# Tuning a helical minibinder against a bacterial peroxiredoxin

The target, a peroxiredoxin sequence from Pseudomonadota: KKPMDFSLQQALKKGPVVLYFFPAAFTKGCTLEAHDFAEATDQFNKLGATVVGVTAGNIDQVDKFSEVECRNKFAVAADPGAKVAGEYQTQMQMNGKTLSDRTSFVIAPDGKILLSYTDRNPDAHIEKTMAAVKQYAQTHS

The starting binder, 88 residues long: SNNIFDSPEYIERQFYRAAEGAEATFVMLLNELKNGKVSREEAIEVIREVISLIREARKLARRLPSLKKEYEELIEDIREQYEKYKNQ

Structure prediction before any mutation:
């Protein structure tokens, strides 16, 4: 009954992956970004892309956040200690806590990073990631 | 520290990290308080961390006037988080 662990390799078999990192569940910016990605998920999926969210902050509430704010449209993975964020060089340090910045990646099935975008503004993330996915779909139809 | 990375872009990035960190830390504290998972002493220490991050954000906003509105939004976001907590 536990949420399935995210596997990037399994998701990449289906197509490109929009892997977005956010600082913590239920902050205002992270909630707005989750709503925006949830609203866009059907379009991403139609283009062959899978959306996955990742956070190291407030991870006890990640399942609730996924249900309430992401409306179960995409998976949200807990990243204890921001280990995955560290692998993607998107950690931020604050007074004994390590979280991620707000950074979105678009990753091609072969593992190539097509987009790496860090911005506080949630709306820019949907625009940038959608553009990268559309460009990939046009050249791999 | 005194380094050459005092560009507007660097200052903005440090501001956003401090601001996001402050709200994230505060939200996590509020959740722990709601669930009875933090002592009074632990909560006070976390509040000091939040204040430290807010002060850092303020210092950065004073260095770059375009961040004044963003700092005011941070303060309002913190107030909104507290109001949501109180009304639960």
């Amino acid at each position: 009954k536990k949420p399935m662990d995210f596997s990037l390799q399994q998701a990449l078999k289906k197509g490109p992956v929009v892997l977005y990192f956010f600082p913590a569940a239920f902050t205002k910016g992270c909630t707005l970004e989750a709503h925006d990605f949830a609203e866009a998920t059907d379009q991403f999926n139609k283009l062959g892309a899978t959306v996955v969210g990742v956070t190291a902050g407030n991870i006890d509430q990640v399942d609730k956040f996924s249900e309430v704010e992401c409306r179960n449209k995409f998976a949200v993975a807990a990243d204890p200690g921001a280990k995955v964020a560290g692998e993607y060089q998107t950690q931020m340090q604050m007074n004994g806590k390590t979280l991620s910045d707000r950074t979105s990646f678009v990753i091609a099935p072969d593992g190539k990073i097509l987009l790496s975008y860090t911005d506080r503004n949630p709306d820019a993330h949907i625009e940038k990631t959608m553009a990268a996915v559309k460009q990939y779909a046009q050249t791999h139809s | 520290s005194n380094n050459i990375f005092d560009s507007p872009e660097y200052i903005e990035r440090q501001f956003y990290r401090a601001a996001e960190g402050a709200e994230a830390t505060f939200v996590m504290l509020l959740n722990e308080l709601k669930n009875g998972k933090v002592s009074r002493e632990e909560a006070i220490e976390v509040i000091r961390e939040v204040i430290s991050l807010i002060r850092e954000a303020r210092k950065l906003a004073r260095r770059l006037p375009s961040l004044k509105k963003e700092y005011e939004e941070l303060i309002e976001d913190i107030r909104e988080q507290y109001e949501k907590y109180k009304n639960q």

The first of the binder's three helices makes most of the starting contacts. It meets a largely loop-built target surface, where nonpolar groups such as Pro23 and Phe26 lie among charged ones such as Lys28, Arg102 and Arg120. All structures and binding effects here are computed, and none has been tested at the bench.

## Mutant 1

The binder's Glu49 rests against target Asn95, and Glu80 forms a salt bridge with target Lys28. The substitutions are p.Glu49Asp and p.Glu80Ala.

Set against the starting design, the mutant's predicted binding is about the same, so neither is kept. Asp49 adds a backbone hydrogen bond with Asn95, while Ala80 loses the bridge. The effects may cancel, or both may be small.

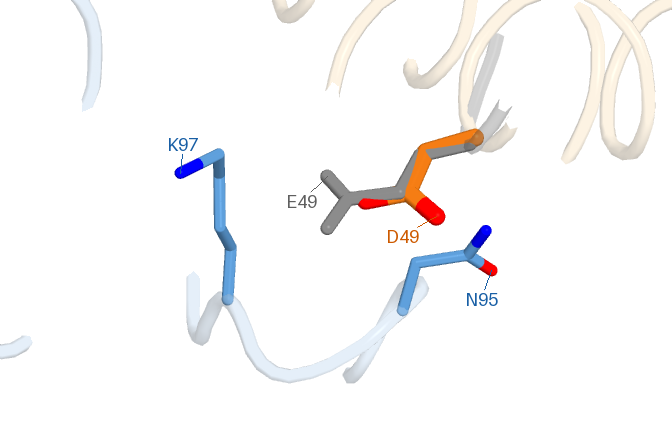
Close-up of p.Glu49Asp by target Asn95 and Lys97, with the old side chain gray, the new one orange and target residues blue. Throughout, dashed lines are the polar contacts of just the one model drawn; the discussion ignores those that don't recur across predictions.

## Mutant 2

Here p.Phe5Glu changes a loop residue with no steady target contact, and p.Tyr16Phe changes a ring lying against target Arg120.

The pair strengthens the predicted association and becomes the running best. Phe16 still meets Arg120, Glu5 stays clear, and binder Arg17 loses its salt bridge to target Asp101. The tyrosine hydroxyl seems dispensable, but these contacts don't explain the gain.

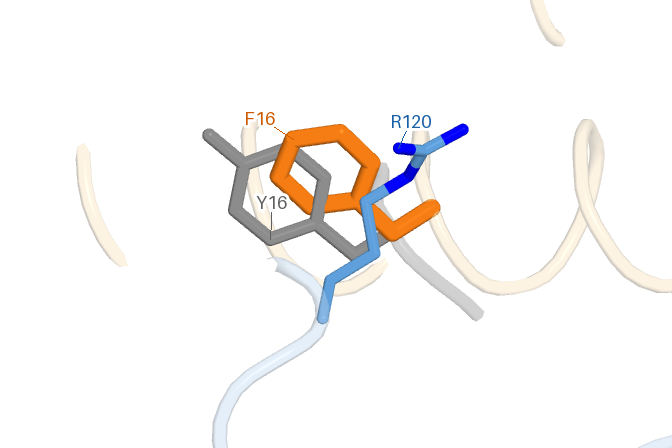
Position 16 with p.Tyr16Phe, beside target Arg120.

## Mutant 3

Binder Leu53 leans on target Asn95, and Lys84 grazes target Phe26. Both turn aromatic, through p.Leu53Tyr and p.Lys84Phe.

This binder is predicted to be far looser than the running best, which stands. No reliable bound arrangement emerges. The rings may crowd the interface or disturb the binder's own helices.

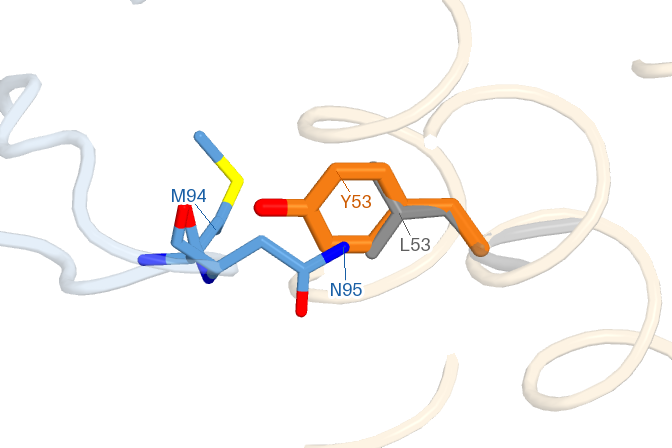
Target Met94 and Asn95 with p.Leu53Tyr, overlaid on the earlier pose.

## Mutant 4

This mutant combines p.Glu20Asp, p.Glu23Asn and p.Ala24Val. Glu20 touches target Pro23 and pairs with Arg102. Glu23 touches target Thr27 and hydrogen-bonds to the Lys28 backbone. The binder's Ala24 only brushes target Ala24, Thr27 and Leu99.

Predicted binding improves greatly, and all three are carried forward. The binder shifts, letting Asp20 bridge both target Arg102 and Arg120. Asn23 keeps the backbone bond, and Val24 nestles against target Pro23, Thr27 and Met94. Binder Met28 also gains target Ala24 and Leu99, though a few other contacts go.

Shorter polar side chains and a fuller nonpolar one plausibly seat the helix more snugly, but their shares can't be separated.

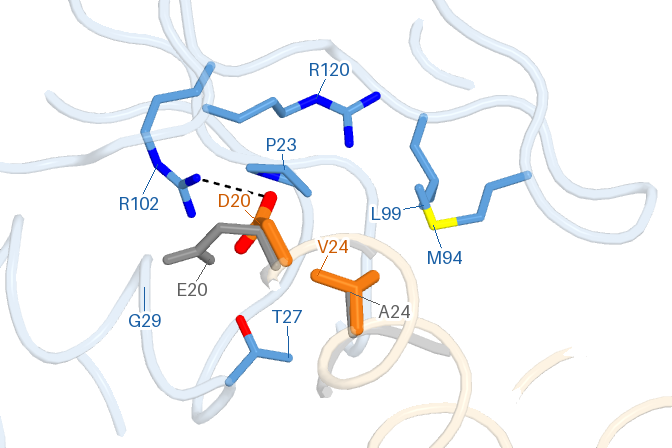
Substitutions p.Glu20Asp and p.Ala24Val near target Pro23, Thr27, Met94, Arg102 and Arg120, with the old binder overlaid on the new pose.

## Mutant 5

Binder Thr25 contacts target Asn95, and Gln81 hydrogen-bonds to the backbone of target Phe26. The substitutions are p.Thr25Asn and p.Gln81His.

The computed effect is favorable, making this the running best. Asn25 lies against target Met94, and His81 preserves the backbone bond. Binder Glu70 gains a salt bridge to target Lys28, which may help, while Asn31 loses its hydrogen bond to target Gln61.

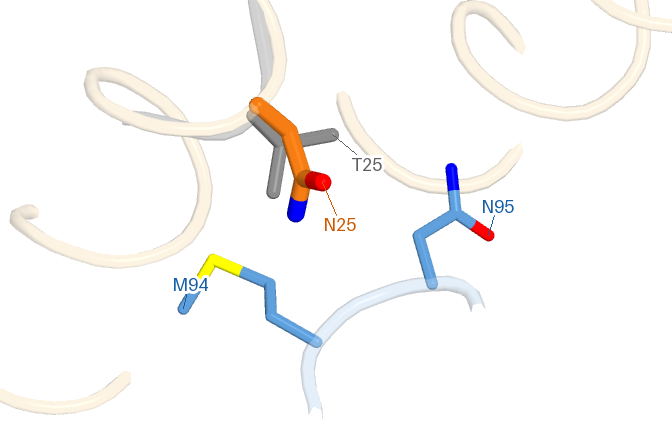
Position 25 with p.Thr25Asn, beside target Met94 and Asn95.

## Mutant 6

Binder Phe16 now covers target Arg120 and Asn121, while Asn31 hydrogen-bonds to target Asn58 and Asp60. This mutant carries p.Phe16Ser and p.Asn31Tyr.

Against the running best, its modeled binding is far inferior, and it is dropped. Ser16 reaches only Asn121, and Tyr31 trades both hydrogen bonds for contact with target Gln61. Binder Asn35 and Glu70 also lose their links to target Asp60 and Lys28. Both ends of the contact surface probably suffer.

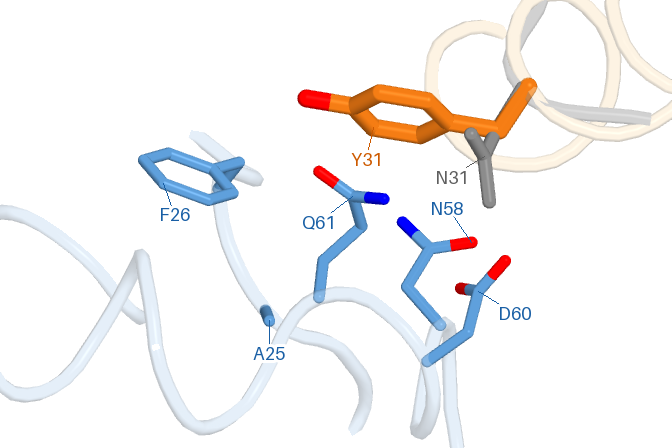
Substitution p.Asn31Tyr near target Phe26, Asn58, Asp60 and Gln61.

## Mutant 7

Binder Asp20 bridges target Arg102 and Arg120, and Gly21 skims target Met94 and Arg120. Both grow, through p.Asp20Glu and p.Gly21Tyr.

The pair sharply weakens the predicted association and is discarded. Glu20 keeps both bridges but approaches the like-charged target Asp101, and Tyr21 presses on Met94 and Arg120. Binder Val24 loses target Pro23, and Arg13 loses its bond to target Thr118, suggesting that the bulk nudges the helix out of place.

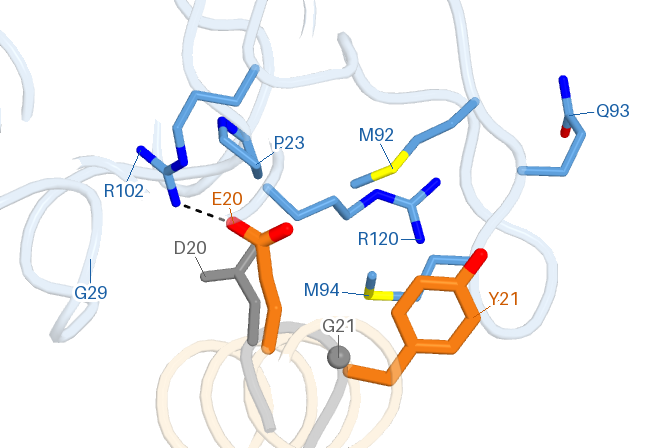
Substitutions p.Asp20Glu and p.Gly21Tyr near target Pro23, Met94, Arg102 and Arg120.

## Mutant 8

Next, p.Phe16Leu replaces the ring on target Arg120 and Asn121, and p.Glu73Arg replaces an acid paired with target Lys28.

The result is likely a much looser binder, by prediction, so the running best stays. Leu16 retains both neighbors, but Arg73 hardly meets Lys28, and binder Glu70 loses its bridge there too. Charge reversal is a plausible cause, although leucine may also match the arginine less well than a flat ring.

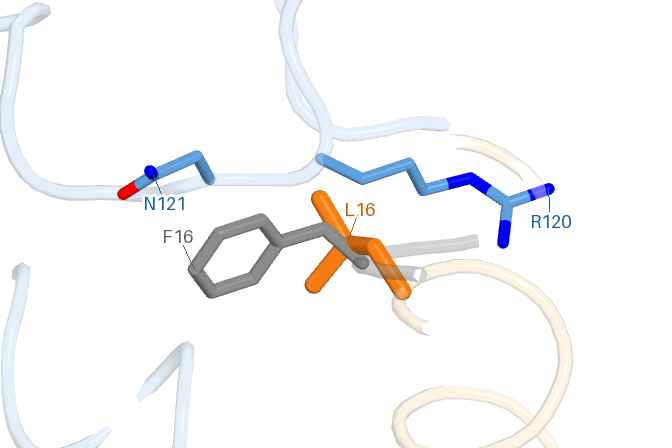
Position 16 with p.Phe16Leu, beside target Arg120 and Asn121.

## Mutant 9

Binder Glu32 pairs with target Lys97, and His81 bonds to the target Phe26 backbone. The substitutions are p.Glu32Lys and p.His81Asn.

Predicted binding falls steeply, and neither is kept. The model finds no trustworthy placement. Lys32 would turn attraction into repulsion, and Asn81 may be too short for a bond that glutamine and histidine both make.

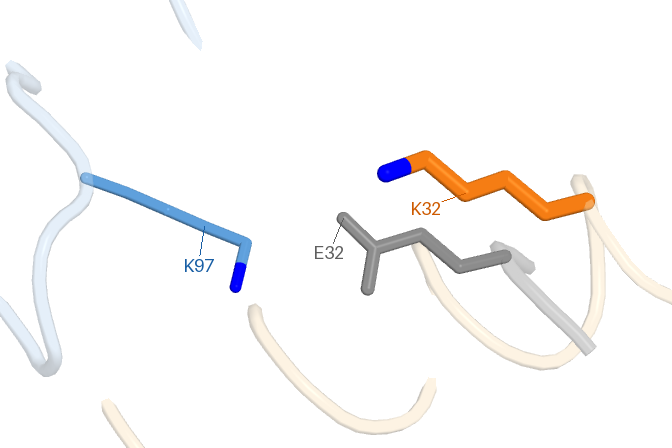
Substitution p.Glu32Lys beside target Lys97.

## Mutant 10

This mutant combines p.Phe16Asn, p.Gly21Arg and p.Asn25Gln. Phe16 covers target Arg120 and Asn121, Gly21 skims target Met94 and Arg120, and Asn25 touches Met94.

The estimated effect is strongly unfavorable, leaving the running best in place. Gln25 adds a hydrogen bond to target Asn95, but Asn16 scarcely reaches its neighbors, and Arg21 brings positive charge close to Arg120. Lost packing and repulsion probably outweigh the new bond.

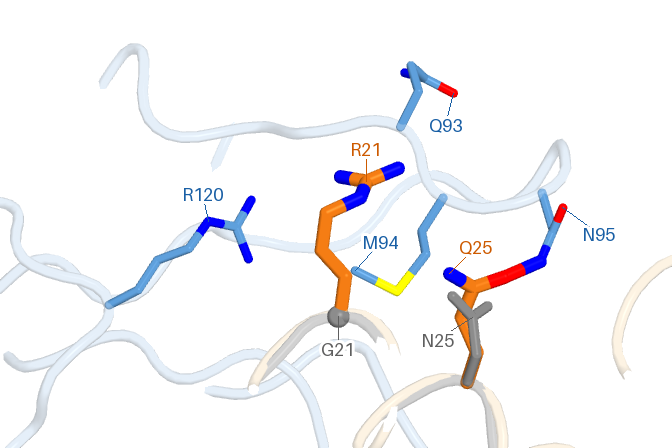
Substitutions p.Gly21Arg and p.Asn25Gln near target Gln93, Met94, Asn95 and Arg120.

## Mutant 11

Binder Arg13 bonds to the target Thr118 backbone, Asn31 bonds to target Asn58 and Asp60, and Asp77 rests on target Lys28. The substitutions are p.Arg13Leu, p.Asn31His and p.Asp77Glu.

Compared with the running best, predicted binding is much poorer, and the mutant is set aside without a dependable pose. Leucine's side chain cannot hydrogen-bond, but the other two changes could matter as much.

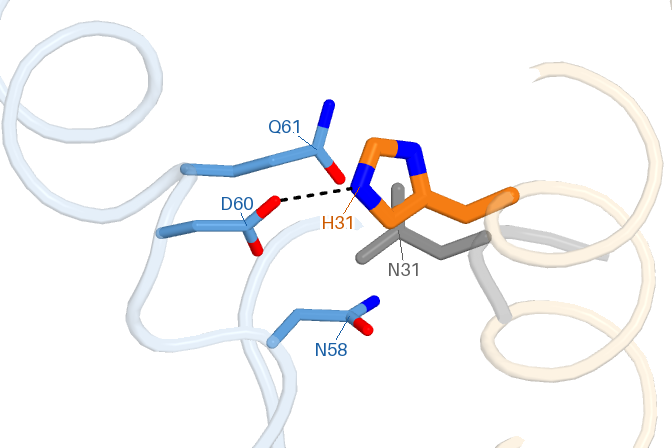
Substitution p.Asn31His near target Asn58, Asp60 and Gln61.

## Mutant 12

Here p.Asn31His again replaces the partner of target Asn58 and Asp60. It comes with p.Asn23Gly, at the residue bonded to the target Lys28 backbone.

Together they greatly weaken the modeled association and are not retained. His31 contacts Asn58, Asp60 and Gln61 but bonds only to Asp60, and binder Asn35 loses its own bond there. Gly23 gives up the backbone bond and may also loosen the helix, since glycine is so flexible.

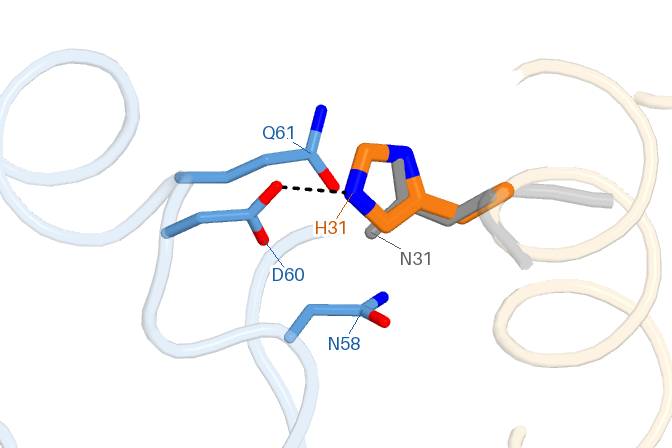
Position 31 with p.Asn31His, alongside target Asn58, Asp60 and Gln61.

## Mutant 13

Binder Val27 sits on target Thr27, Glu32 pairs with target Lys97, and Val46 brushes target Asn95. The mutant carries p.Val27Phe, p.Glu32Arg and p.Val46Ile.

It is predicted to bind far more loosely, so the running best holds. No convincing complex forms in the model. Arg32, like lysine earlier, would oppose Lys97, and Phe27 may be too large for its spot.

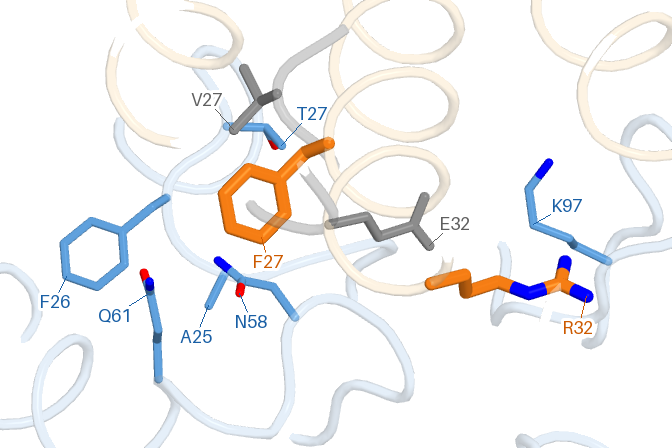
Substitutions p.Val27Phe and p.Glu32Arg near target Phe26, Thr27, Asn58, Gln61 and Lys97.

## Mutant 14

The substitutions are p.Arg13Asn, p.Asn23Tyr and p.Val27Met. Arg13 and Asn23 bond to the backbone at target Thr118 and Lys28, respectively, and Val27 touches target Thr27.

Computed binding is greatly reduced, and all three are dropped. With the pose uncertain, the reasons are guesses: Asn13 may fall short, while Tyr23 and Met27 may crowd the target loop.

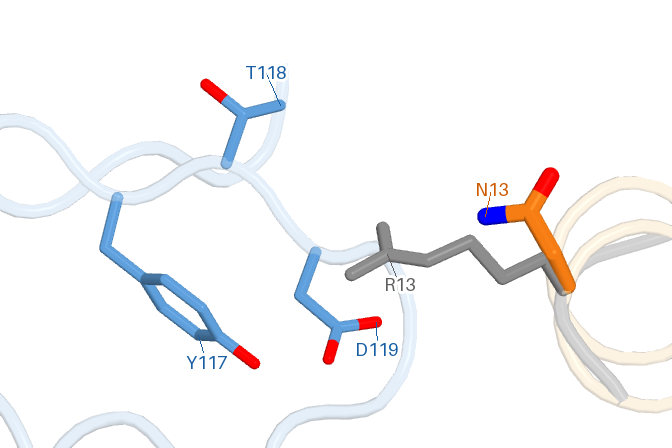
Target Tyr117, Thr118 and Asp119 with p.Arg13Asn, overlaid on the earlier pose.

## Mutant 15

Here p.Asp20Arg replaces the acid between target Arg102 and Arg120, and p.His81Leu replaces the partner of the target Phe26 backbone.

The predicted effect is heavily unfavorable, and the running best is unchanged. No credible docking remains. Arg20 would face two like charges, and Leu81 has no side-chain group for the hydrogen bond.

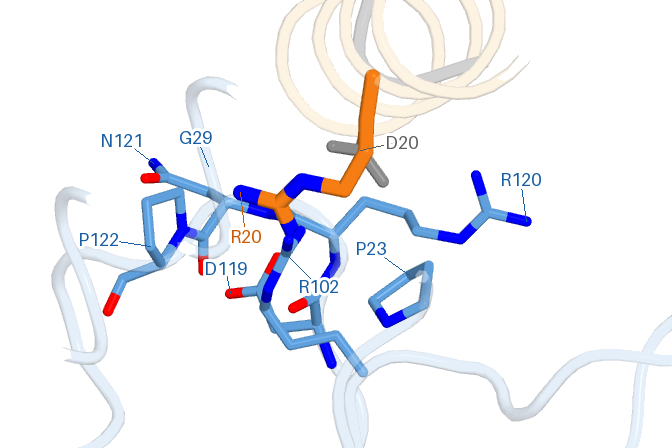
Target Pro23, Arg102, Asp119 and Arg120 with p.Asp20Arg, overlaid on the earlier pose.

## Mutant 16

Binder Phe16 covers target Arg120 and Asn121, while Met28 fits among target Ala24, Gly57, Lys97 and Leu99. The substitutions are p.Phe16Ser and p.Met28Asn.

Set against the running best, modeled binding is far inferior, and the pair is discarded. The model cannot place this binder with confidence. Two large nonpolar side chains have become small polar ones, which likely removes much of the buried surface.

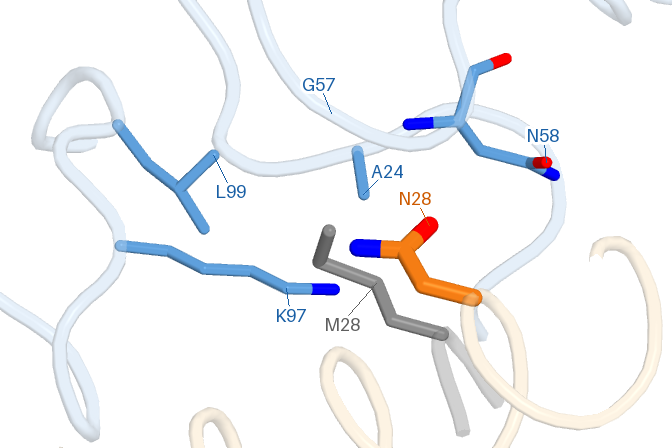
Substitution p.Met28Asn near target Ala24, Gly57, Asn58, Lys97 and Leu99.

## Mutant 17

Binder Asp20 pairs with target Arg102 and Arg120, and Asn35 hydrogen-bonds to target Asp60. This mutant carries p.Asp20Leu and p.Asn35Ser.

The predicted association weakens sharply, and neither is kept. The binder adopts a different pose, with Leu20 against target Ala24 and Thr27 and Ser35 making no steady contact. This suggests the acid helps fix the helix's position.

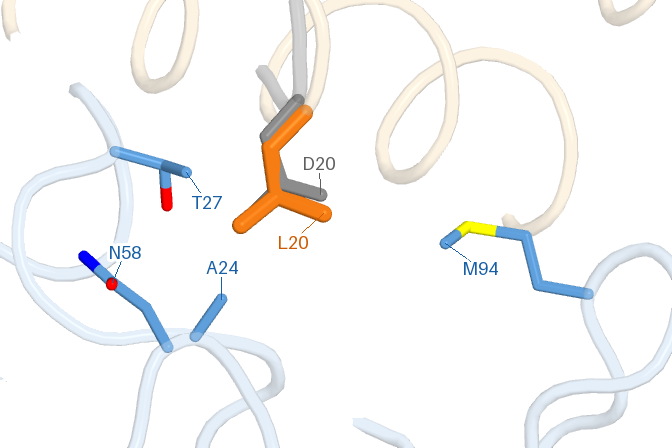
Substitution p.Asp20Leu near target Ala24, Thr27, Asn58 and Met94, with the old binder overlaid on the new pose.

## What this target wants

The overall best is mutant 5: SNNIEDSPEYIERQFFRAADGANVNFVMLLNELKNGKVSREEAIEVIREVISLIREARKLARRLPSLKKEYEELIEDIREHYEKYKNQ

It carries p.Phe5Glu, p.Tyr16Phe, p.Glu20Asp, p.Glu23Asn, p.Ala24Val, p.Thr25Asn and p.Gln81His. Its interface is confidently modeled, and its predicted binding is far better than the starting design's.

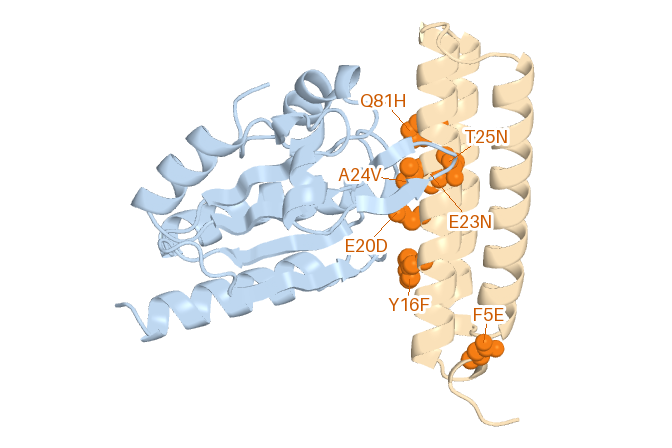
The final complex, with the target pale blue, the binder pale orange and side chains that differ from the start as orange spheres.

Because the substitutions came in groups, each positional preference is an inference. The predictions favor a close-fitting first helix, with a short acid at binder position 20 between target Arg102 and Arg120. Nonpolar packing comes from Phe16 over target Arg120 and Asn121, compact valines at 24 and 27 by target Thr27, and Met28 reaching target Ala24 and Leu99.

Around that center, they favor hydrogen-bonding side chains: Arg13, Asn23 and His81 for the target's backbone, and Asn31 and Asn35 for the patch around target Asp60. Acids suit position 32, facing target Lys97, and positions 70 and 73, facing target Lys28.

They disfavor positive charge at binder positions 20, 21, 32 and 73, small polar residues at 16 and 28, and added bulk at 21, 27 and 31.